Two helices on a mixed surface: redesigning a minibinder for a STAS domain

Let me begin with the chemical problem. The target was a STAS domain-containing protein from Streptomyces, and the site was a patch where greasy and charged groups sat side by side. Leu60, Ala88, Val89 and Leu92 offered an oily surface. Around it lay the acidic residues Glu22, Asp56 and Glu94, the basic Arg91, and an exposed aromatic ring, Phe54. A binder had to cover the oil without stranding the charges.

Every verdict on binding you will hear, and every structure, came out of a computer model; nothing was measured at the bench.

The target sequence: MPDFTVTAVHHLDGTVIAVTGELDIRTCPRVEEATAVLPVGNKTLHLDLSGVSFMDSMGLNLLLRLRNRIHGSGGHLVLAGVQAQPCAVLRLTEAHALFDITCTTDGLIGSAH
The starting binder, 66 residues long: SSFSERDRAKAIEVLDAINDFEKGEKSPEEVLEMIEELAEDNPELEEKAIDLFEFFAKRRRRRRRN

Folding the sequences together gives this model.
Amino acid sequence: MPDFTVTAVHHLDGTVIAVTGELDIRTCPRVEEATAVLPVGNKTLHLDLSGVSFMDSMGLNLLLRLRNRIHGSGGHLVLAGVQAQPCAVLRLTEAHALFDITCTTDGLIGSAH
Amino acid sequence: SSFSERDRAKAIEVLDAINDFEKGEKSPEEVLEMIEELAEDNPELEEKAIDLFEFFAKRRRRRRRN
């Protein structure tokens, strides 16, 4: 649990936020804070979730709020590297249809071989 | 659309119930009863909810043993 990290790399055409650890009530505020300072406008935020092995409803709510804020500003949110458990949360709520996802929507990374 | 706002609200209630189970605030039986009730007319939602509950149950068991 002490290994939760959020890192940001800013480019002229967008930002990459990489998250490692679990998305829950203790950690979601860290992601929200890191994304709150992003430039608004017609840019893309890539949220790299390849290090996220678990999320609960707080994690889902974070993603939905972030999507709403970024799309409302004319930007675009992309979810990358979504692992099996977070993918199942998104599929349960049909929230995966609300996002651009660059993971295996089948939830099995190894089956992509 | 085929997935209504009401269907999404039910899915969120199920997710919250599973989270309560992880925190020790609901029994596995209570969560399964909620899944059956909320997904009564939606077998796809029920299947997805049970799959997700299995993920949470496996995770909780590992944490207690550590």

The starting binder worked through a short leading loop, helix 1 and helix 3. On helix 1, Leu15 lay against the target's Ser57 and Val89, while Arg8 hydrogen-bonded to the backbone of Thr93. On helix 3, Leu52 covered Ala88, Val89 and Leu92, Lys48 paired with Glu94, and Arg59 paired with the target's Glu22. Each variant was compared with the working design, the best so far.

The first variant was L15Q + K48W + R59F, one swap on helix 1 and two on helix 3. The modelled interaction got much weaker, and the working design stayed as it was. Leu15 had been in the oily patch, and Lys48 and Arg59 had each held a salt bridge, to Glu94 and Glu22. The model found no dependable placement for the variant, so its new contacts can't be read. Probably the loss of two positive charges beside acidic residues hurt, though the swaps weren't separated.

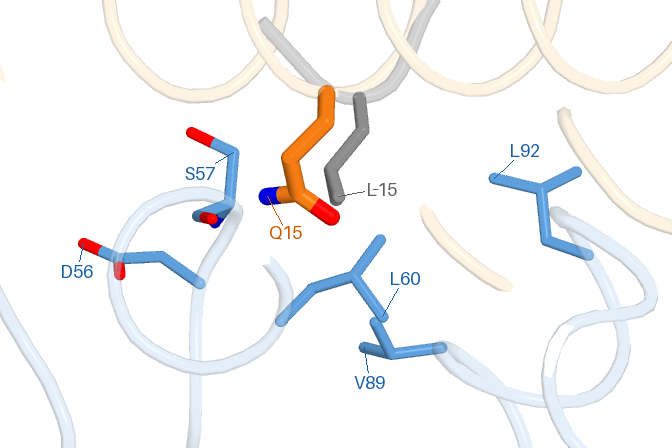
Close-up of L15Q, the variant laid onto the earlier design's pose, with the old side chain gray, the new one orange, and the target's Asp56, Ser57, Leu60, Val89 and Leu92 blue. The close-ups each come from a single predicted structure, whose polar contacts are dashed; the text counts only contacts that most of the models share.

Next came V14P + E44Q, on helix 1 and helix 3. This variant was predicted to bind more weakly and was dropped. Val14 had only grazed Leu92, and Glu44 had sat near Glu94, negative beside negative. Removing that clash should have helped, if anything. Proline fits poorly inside a helix, which may be why the model lost a trustworthy pose.

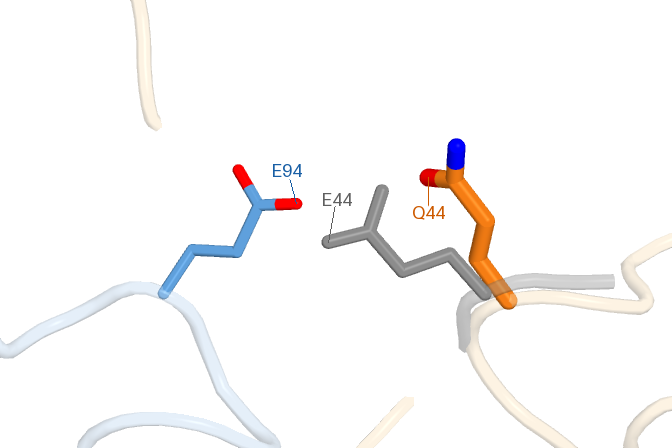
Close-up of E44Q, with the target's Glu94.

A49L was a single swap on helix 3, and by itself it weakened the modelled interaction. The working design kept Ala49. That small residue had just reached Leu92. Leucine is equally greasy but larger, so crowding is a plausible reason, though the variant's pose was too uncertain to show it.

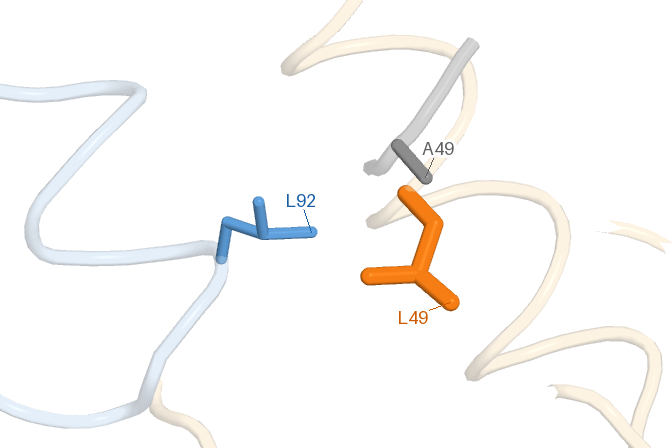
Close-up of A49L, the variant laid onto the earlier design's pose, with the target's Leu92.

The next variant combined R8S + K48N + R59H. Here too the predicted interaction weakened, and none of the swaps was kept. Arg8 had hydrogen-bonded to the backbone of Thr93, Lys48 had met Arg91, Leu92 and Glu94, and Arg59 had paired with Glu22. No reliable pose emerged. The likely cost was positive charge, reduced across a site with several acidic residues.

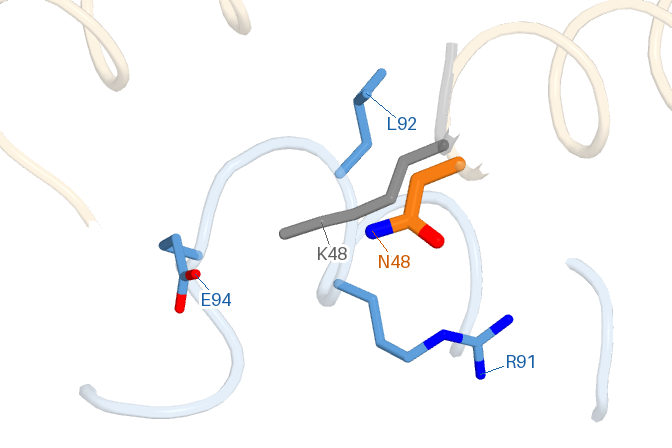
Close-up of K48N, with the target's Arg91, Leu92 and Glu94.

N19T + R59E paired a swap on helix 1 with a charge reversal on helix 3. The modelled interaction came out about level, and the working design was left alone. Thr19 still rested on Asp56, as Asn19 had. Glu59 still touched Phe54, but now put a negative charge near the target's Glu22 where a salt bridge had been. That looks unfavorable, and the contacts don't explain why the result held level.

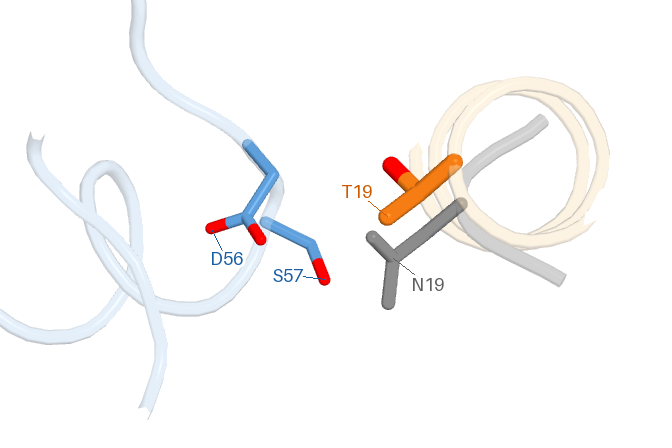
Close-up of N19T, with the target's Asp56 and Ser57.

I12L changed one greasy helix 1 residue into another of the same size. It made no real difference to the predicted binding, and Ile12 stayed. Ile12 had skimmed Thr93; Leu12 skimmed Thr93 and Leu60. With size and polarity so alike, a level result is unsurprising.

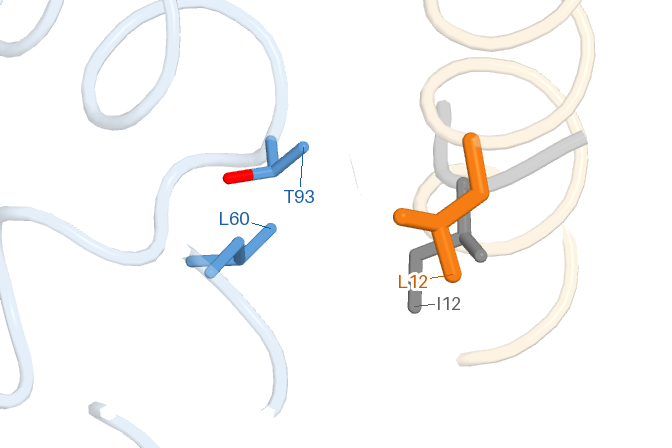
Close-up of I12L, with the target's Leu60 and Thr93.

Then came F3Y + D16Q + N19T + L52V: one swap in the leading loop, two on helix 1, one on helix 3. The modelled interaction became much stronger, and all four swaps entered the working design. Phe3 had lain against Thr93 and Glu94. Tyr3 covered Leu92 and Glu94, its side chain hydrogen-bonded to the backbone of Leu92, and its own backbone hydrogen-bonded to Glu94. Gln16 lost Asp16's hydrogen bond to Ser57, Thr19 only grazed Ser57, and Val52 kept all of Leu52's contacts. Tyrosine's added hydroxyl, polar on an aromatic ring, may account for part of the gain, but the four were never tested apart.

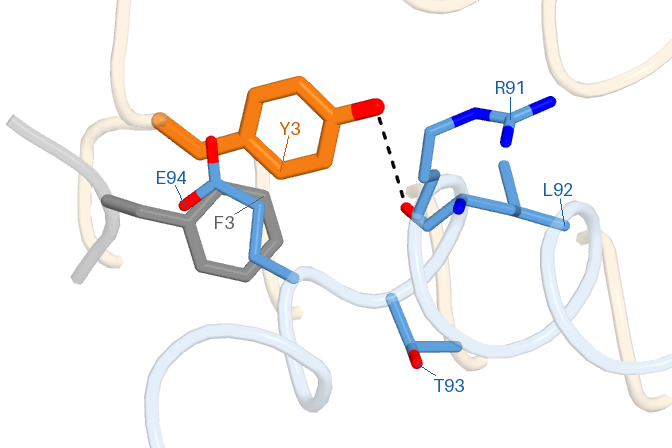
Close-up of F3Y, with the target's Arg91, Leu92, Thr93 and Glu94.

R59K traded one positive residue for another near the end of helix 3. The predicted interaction grew stronger, and Lys59 was carried forward. Both residues made a salt bridge with the target's Glu22 and lay on Phe54. The gain belongs to this swap alone, but the contacts don't show where it came from.

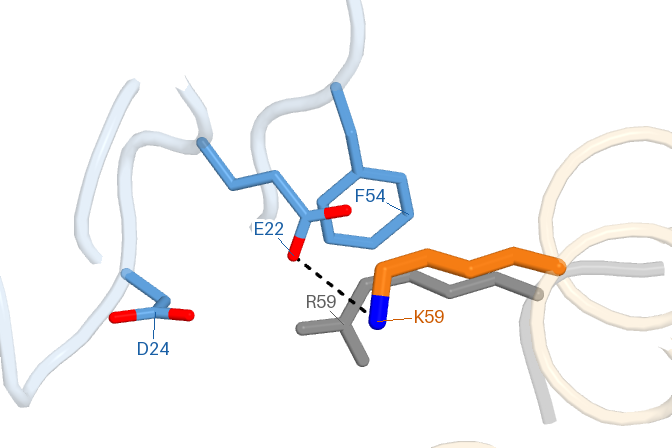
Close-up of R59K, with the target's Glu22, Asp24 and Phe54.

Y3S returned to the loop, by itself. The modelled interaction weakened, and Tyr3 was retained. Ser3 held no lasting contact with the target, so the packing on Leu92 and Glu94 and both hydrogen bonds went. Gln16, which had come to hydrogen-bond with Ser57, let go as well. Serine is probably too small to replace the aromatic ring.

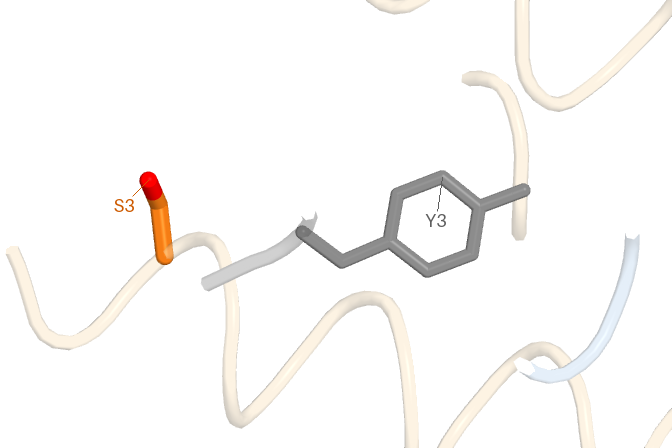
Close-up of Y3S, the old binder laid onto the new pose; no target residue is close enough to be drawn.

Y3W + A49I put a larger aromatic in the loop and a larger greasy residue on helix 3. Predicted binding became far weaker, and both swaps were dropped. Trp3 touched Thr93 and hydrogen-bonded to Glu94, but Tyr3's link to the backbone of Leu92 was gone. Ile49 packed against Leu92, and Lys48 regained a salt bridge with Glu94. On contacts alone, such a large loss is unexplained.

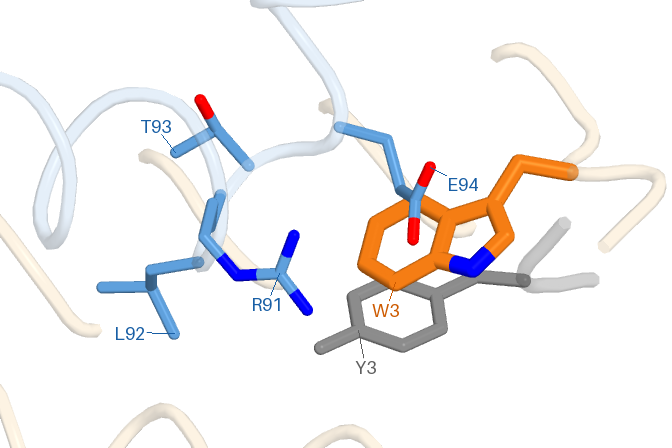
Close-up of Y3W, with the target's Arg91, Leu92, Thr93 and Glu94.

A11T + F55L touched helix 1 and helix 3. The modelled interaction was roughly unchanged, and neither swap was adopted. Ala11 had sat on Leu92; Thr11 sat on Thr93. Phe55 had covered Ala84, Gln85 and Ala88, and Leu55 kept only Gln85. Tyr3 lost both hydrogen bonds, while Lys48 gained its salt bridge with Glu94. Those changes may have offset one another.

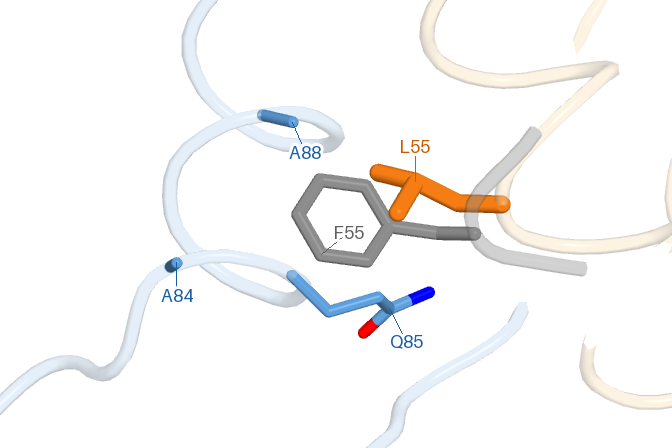
Close-up of F55L, with the target's Ala84, Gln85 and Ala88.

F55S tested that helix 3 position alone. The predicted interaction was weaker, so Phe55 remained. Ser55 hydrogen-bonded to Gln85 but gave up Ala84 and Ala88. A small polar group likely couldn't make up for the lost greasy surface.

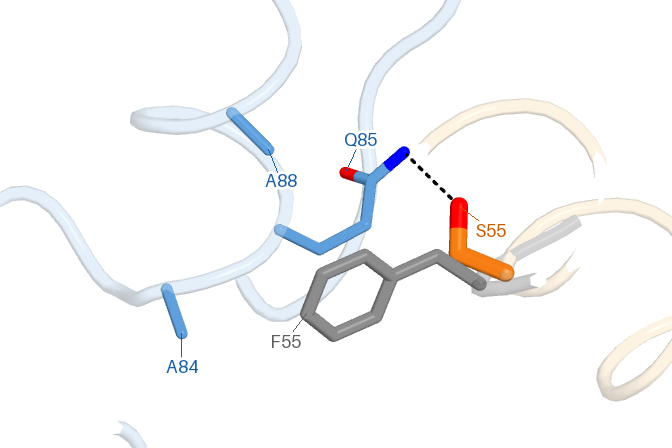
Close-up of F55S, with the target's Ala84, Gln85 and Ala88.

Q16R + K48R placed arginines on helix 1 and helix 3. The modelled interaction strengthened, and both were carried forward. Arg16 lost Gln16's hydrogen bond to Ser57. Lys48, by now resting only on Leu92, gave way to Arg48, which also touched Arg91, hydrogen-bonded to its backbone and formed a salt bridge with Glu94. Arginine's larger charged group may have made that easier, though the pair was tested together.

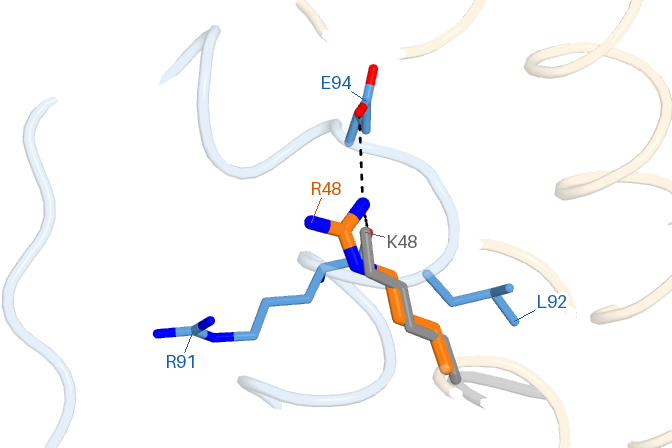
Close-up of K48R, with the target's Arg91, Leu92 and Glu94.

S2P + D51E + F55M changed one loop residue and two on helix 3. Predicted binding became stronger again, and all three joined the working design. Pro2 lost Ser2's hydrogen bond to Glu94, Glu51 barely reached Ala88, and Met55 held Gln85 and Ala88 but not Ala84. Methionine is still large and greasy, which suits that spot, yet the contacts as a whole don't explain a gain.

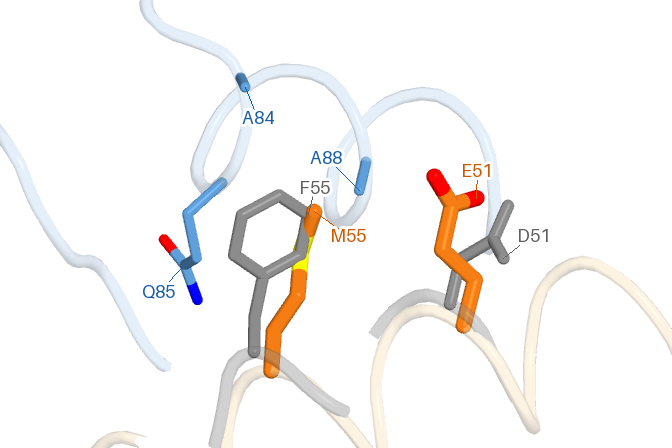
Close-up of F55M and D51E, with the target's Ala84, Gln85 and Ala88.

S1D + A11V + R48V spanned the loop, helix 1 and helix 3. The modelled interaction fell sharply, and the working design stood. Ser1 had hydrogen-bonded to Glu94, and Asp1 made no steady contact. Val11 kept Ala11's neighbors, Leu92 and Thr93. Val48 kept Leu92 but lost the salt bridge with Glu94 and the hydrogen bond to the backbone of Arg91. Losing a positive charge beside Glu94 is a likely part of the cost.

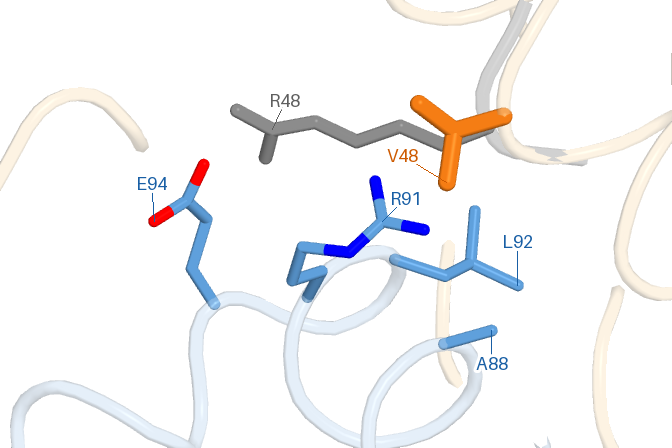
Close-up of R48V, with the target's Ala88, Arg91, Leu92 and Glu94.

A11L + I12Y + M55L + K59M placed two swaps on each helix. Predicted binding was much weaker, and none was kept. The binder shifted on the target. Leu11 only brushed Thr93, Tyr12 moved to Leu64 and Leu98, and Leu55 moved to Val89 and Leu92. Met59 still touched Phe54 but had no charge for Glu22. Tyr3 lost Leu92, and Arg8 lost its salt bridge with Glu94. The bulkier residues on helix 1 may have forced the shift.

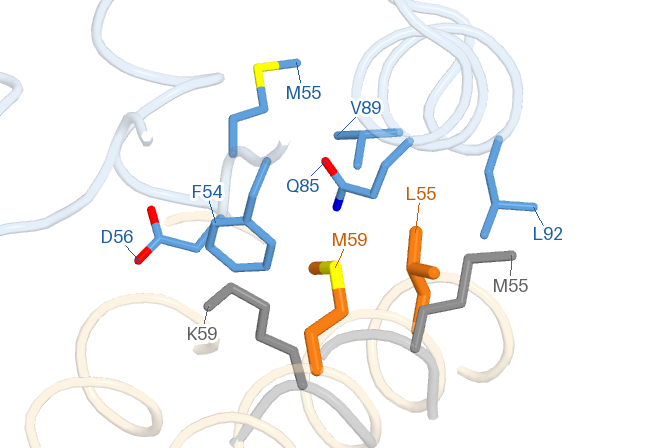
Close-up of K59M and M55L, the old binder laid onto the new pose, with the target's Phe54, Met55, Asp56, Gln85, Val89 and Leu92.

I12T + E22R + A49G + V52L again split between the two helices. The modelled interaction dropped a long way, and the working design was unchanged. Thr12 lost Thr93, and Leu52 kept Ala88 and Val89 but not Leu92. Yet the binder's Arg22 stayed on Phe54 and gained salt bridges with the target's Glu22, Asp24 and Asp56. Glycine tends to loosen helices, which may have counted against Gly49, but the contacts don't settle it.

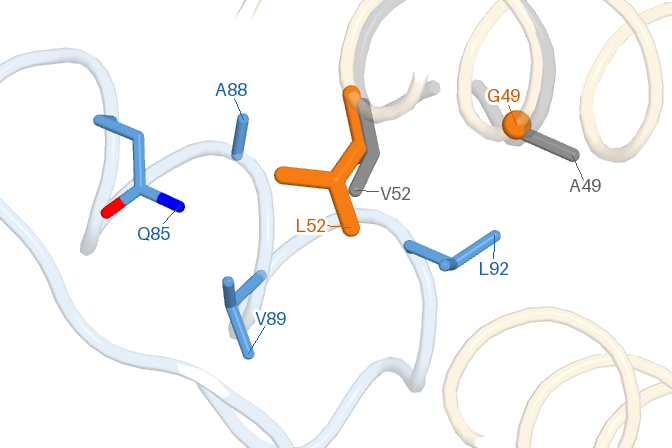
Close-up of V52L and A49G, with the target's Gln85, Ala88, Val89 and Leu92.

The best design overall was therefore the one that had taken in S2P + D51E + F55M, and its predicted interaction was far stronger than the starting binder's.

The final sequence: SPYSERDRAKAIEVLRAITDFEKGEKSPEEVLEMIEELAEDNPELEERAIEVFEMFAKKRRRRRRN

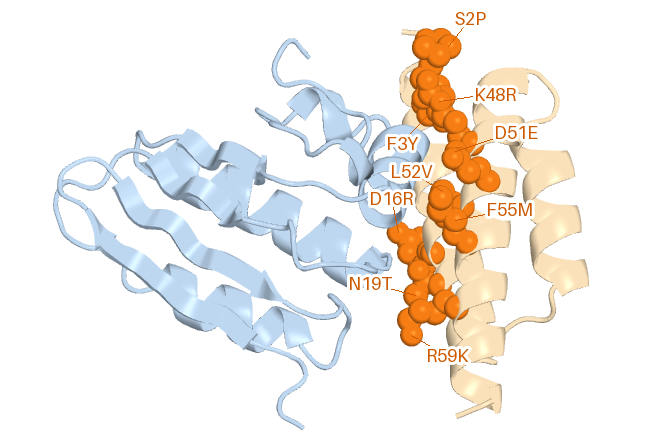
The whole final complex, target pale blue and binder pale orange, with the side chains that differ from the start as orange spheres.

So what does this target want from a binder? The predictions favored tyrosine at position 3, where it met Leu92 and Glu94: serine alone was weaker, and tryptophan fared badly alongside A49I. Position 48 favored a long, positive side chain, best as arginine, near Glu94; every variant with an uncharged residue there weakened, always in company. Position 59 favored lysine, facing Glu22 and Phe54, although glutamate in a pair had held level. Position 55 wanted greasy bulk against Gln85 and Ala88. Methionine arrived with a gain, leucine gave mixed results in combinations, and serine alone was weaker. Leu15 and Val52 covered the oily center, and the models gave no reason to replace either. At position 49 alanine looked best: leucine alone weakened the interaction, and isoleucine and glycine appeared only in variants that did much worse. What the predictions advise against is polar residues in the oily patch, extra bulk where the helix runs close, and giving up positive charge beside Glu94.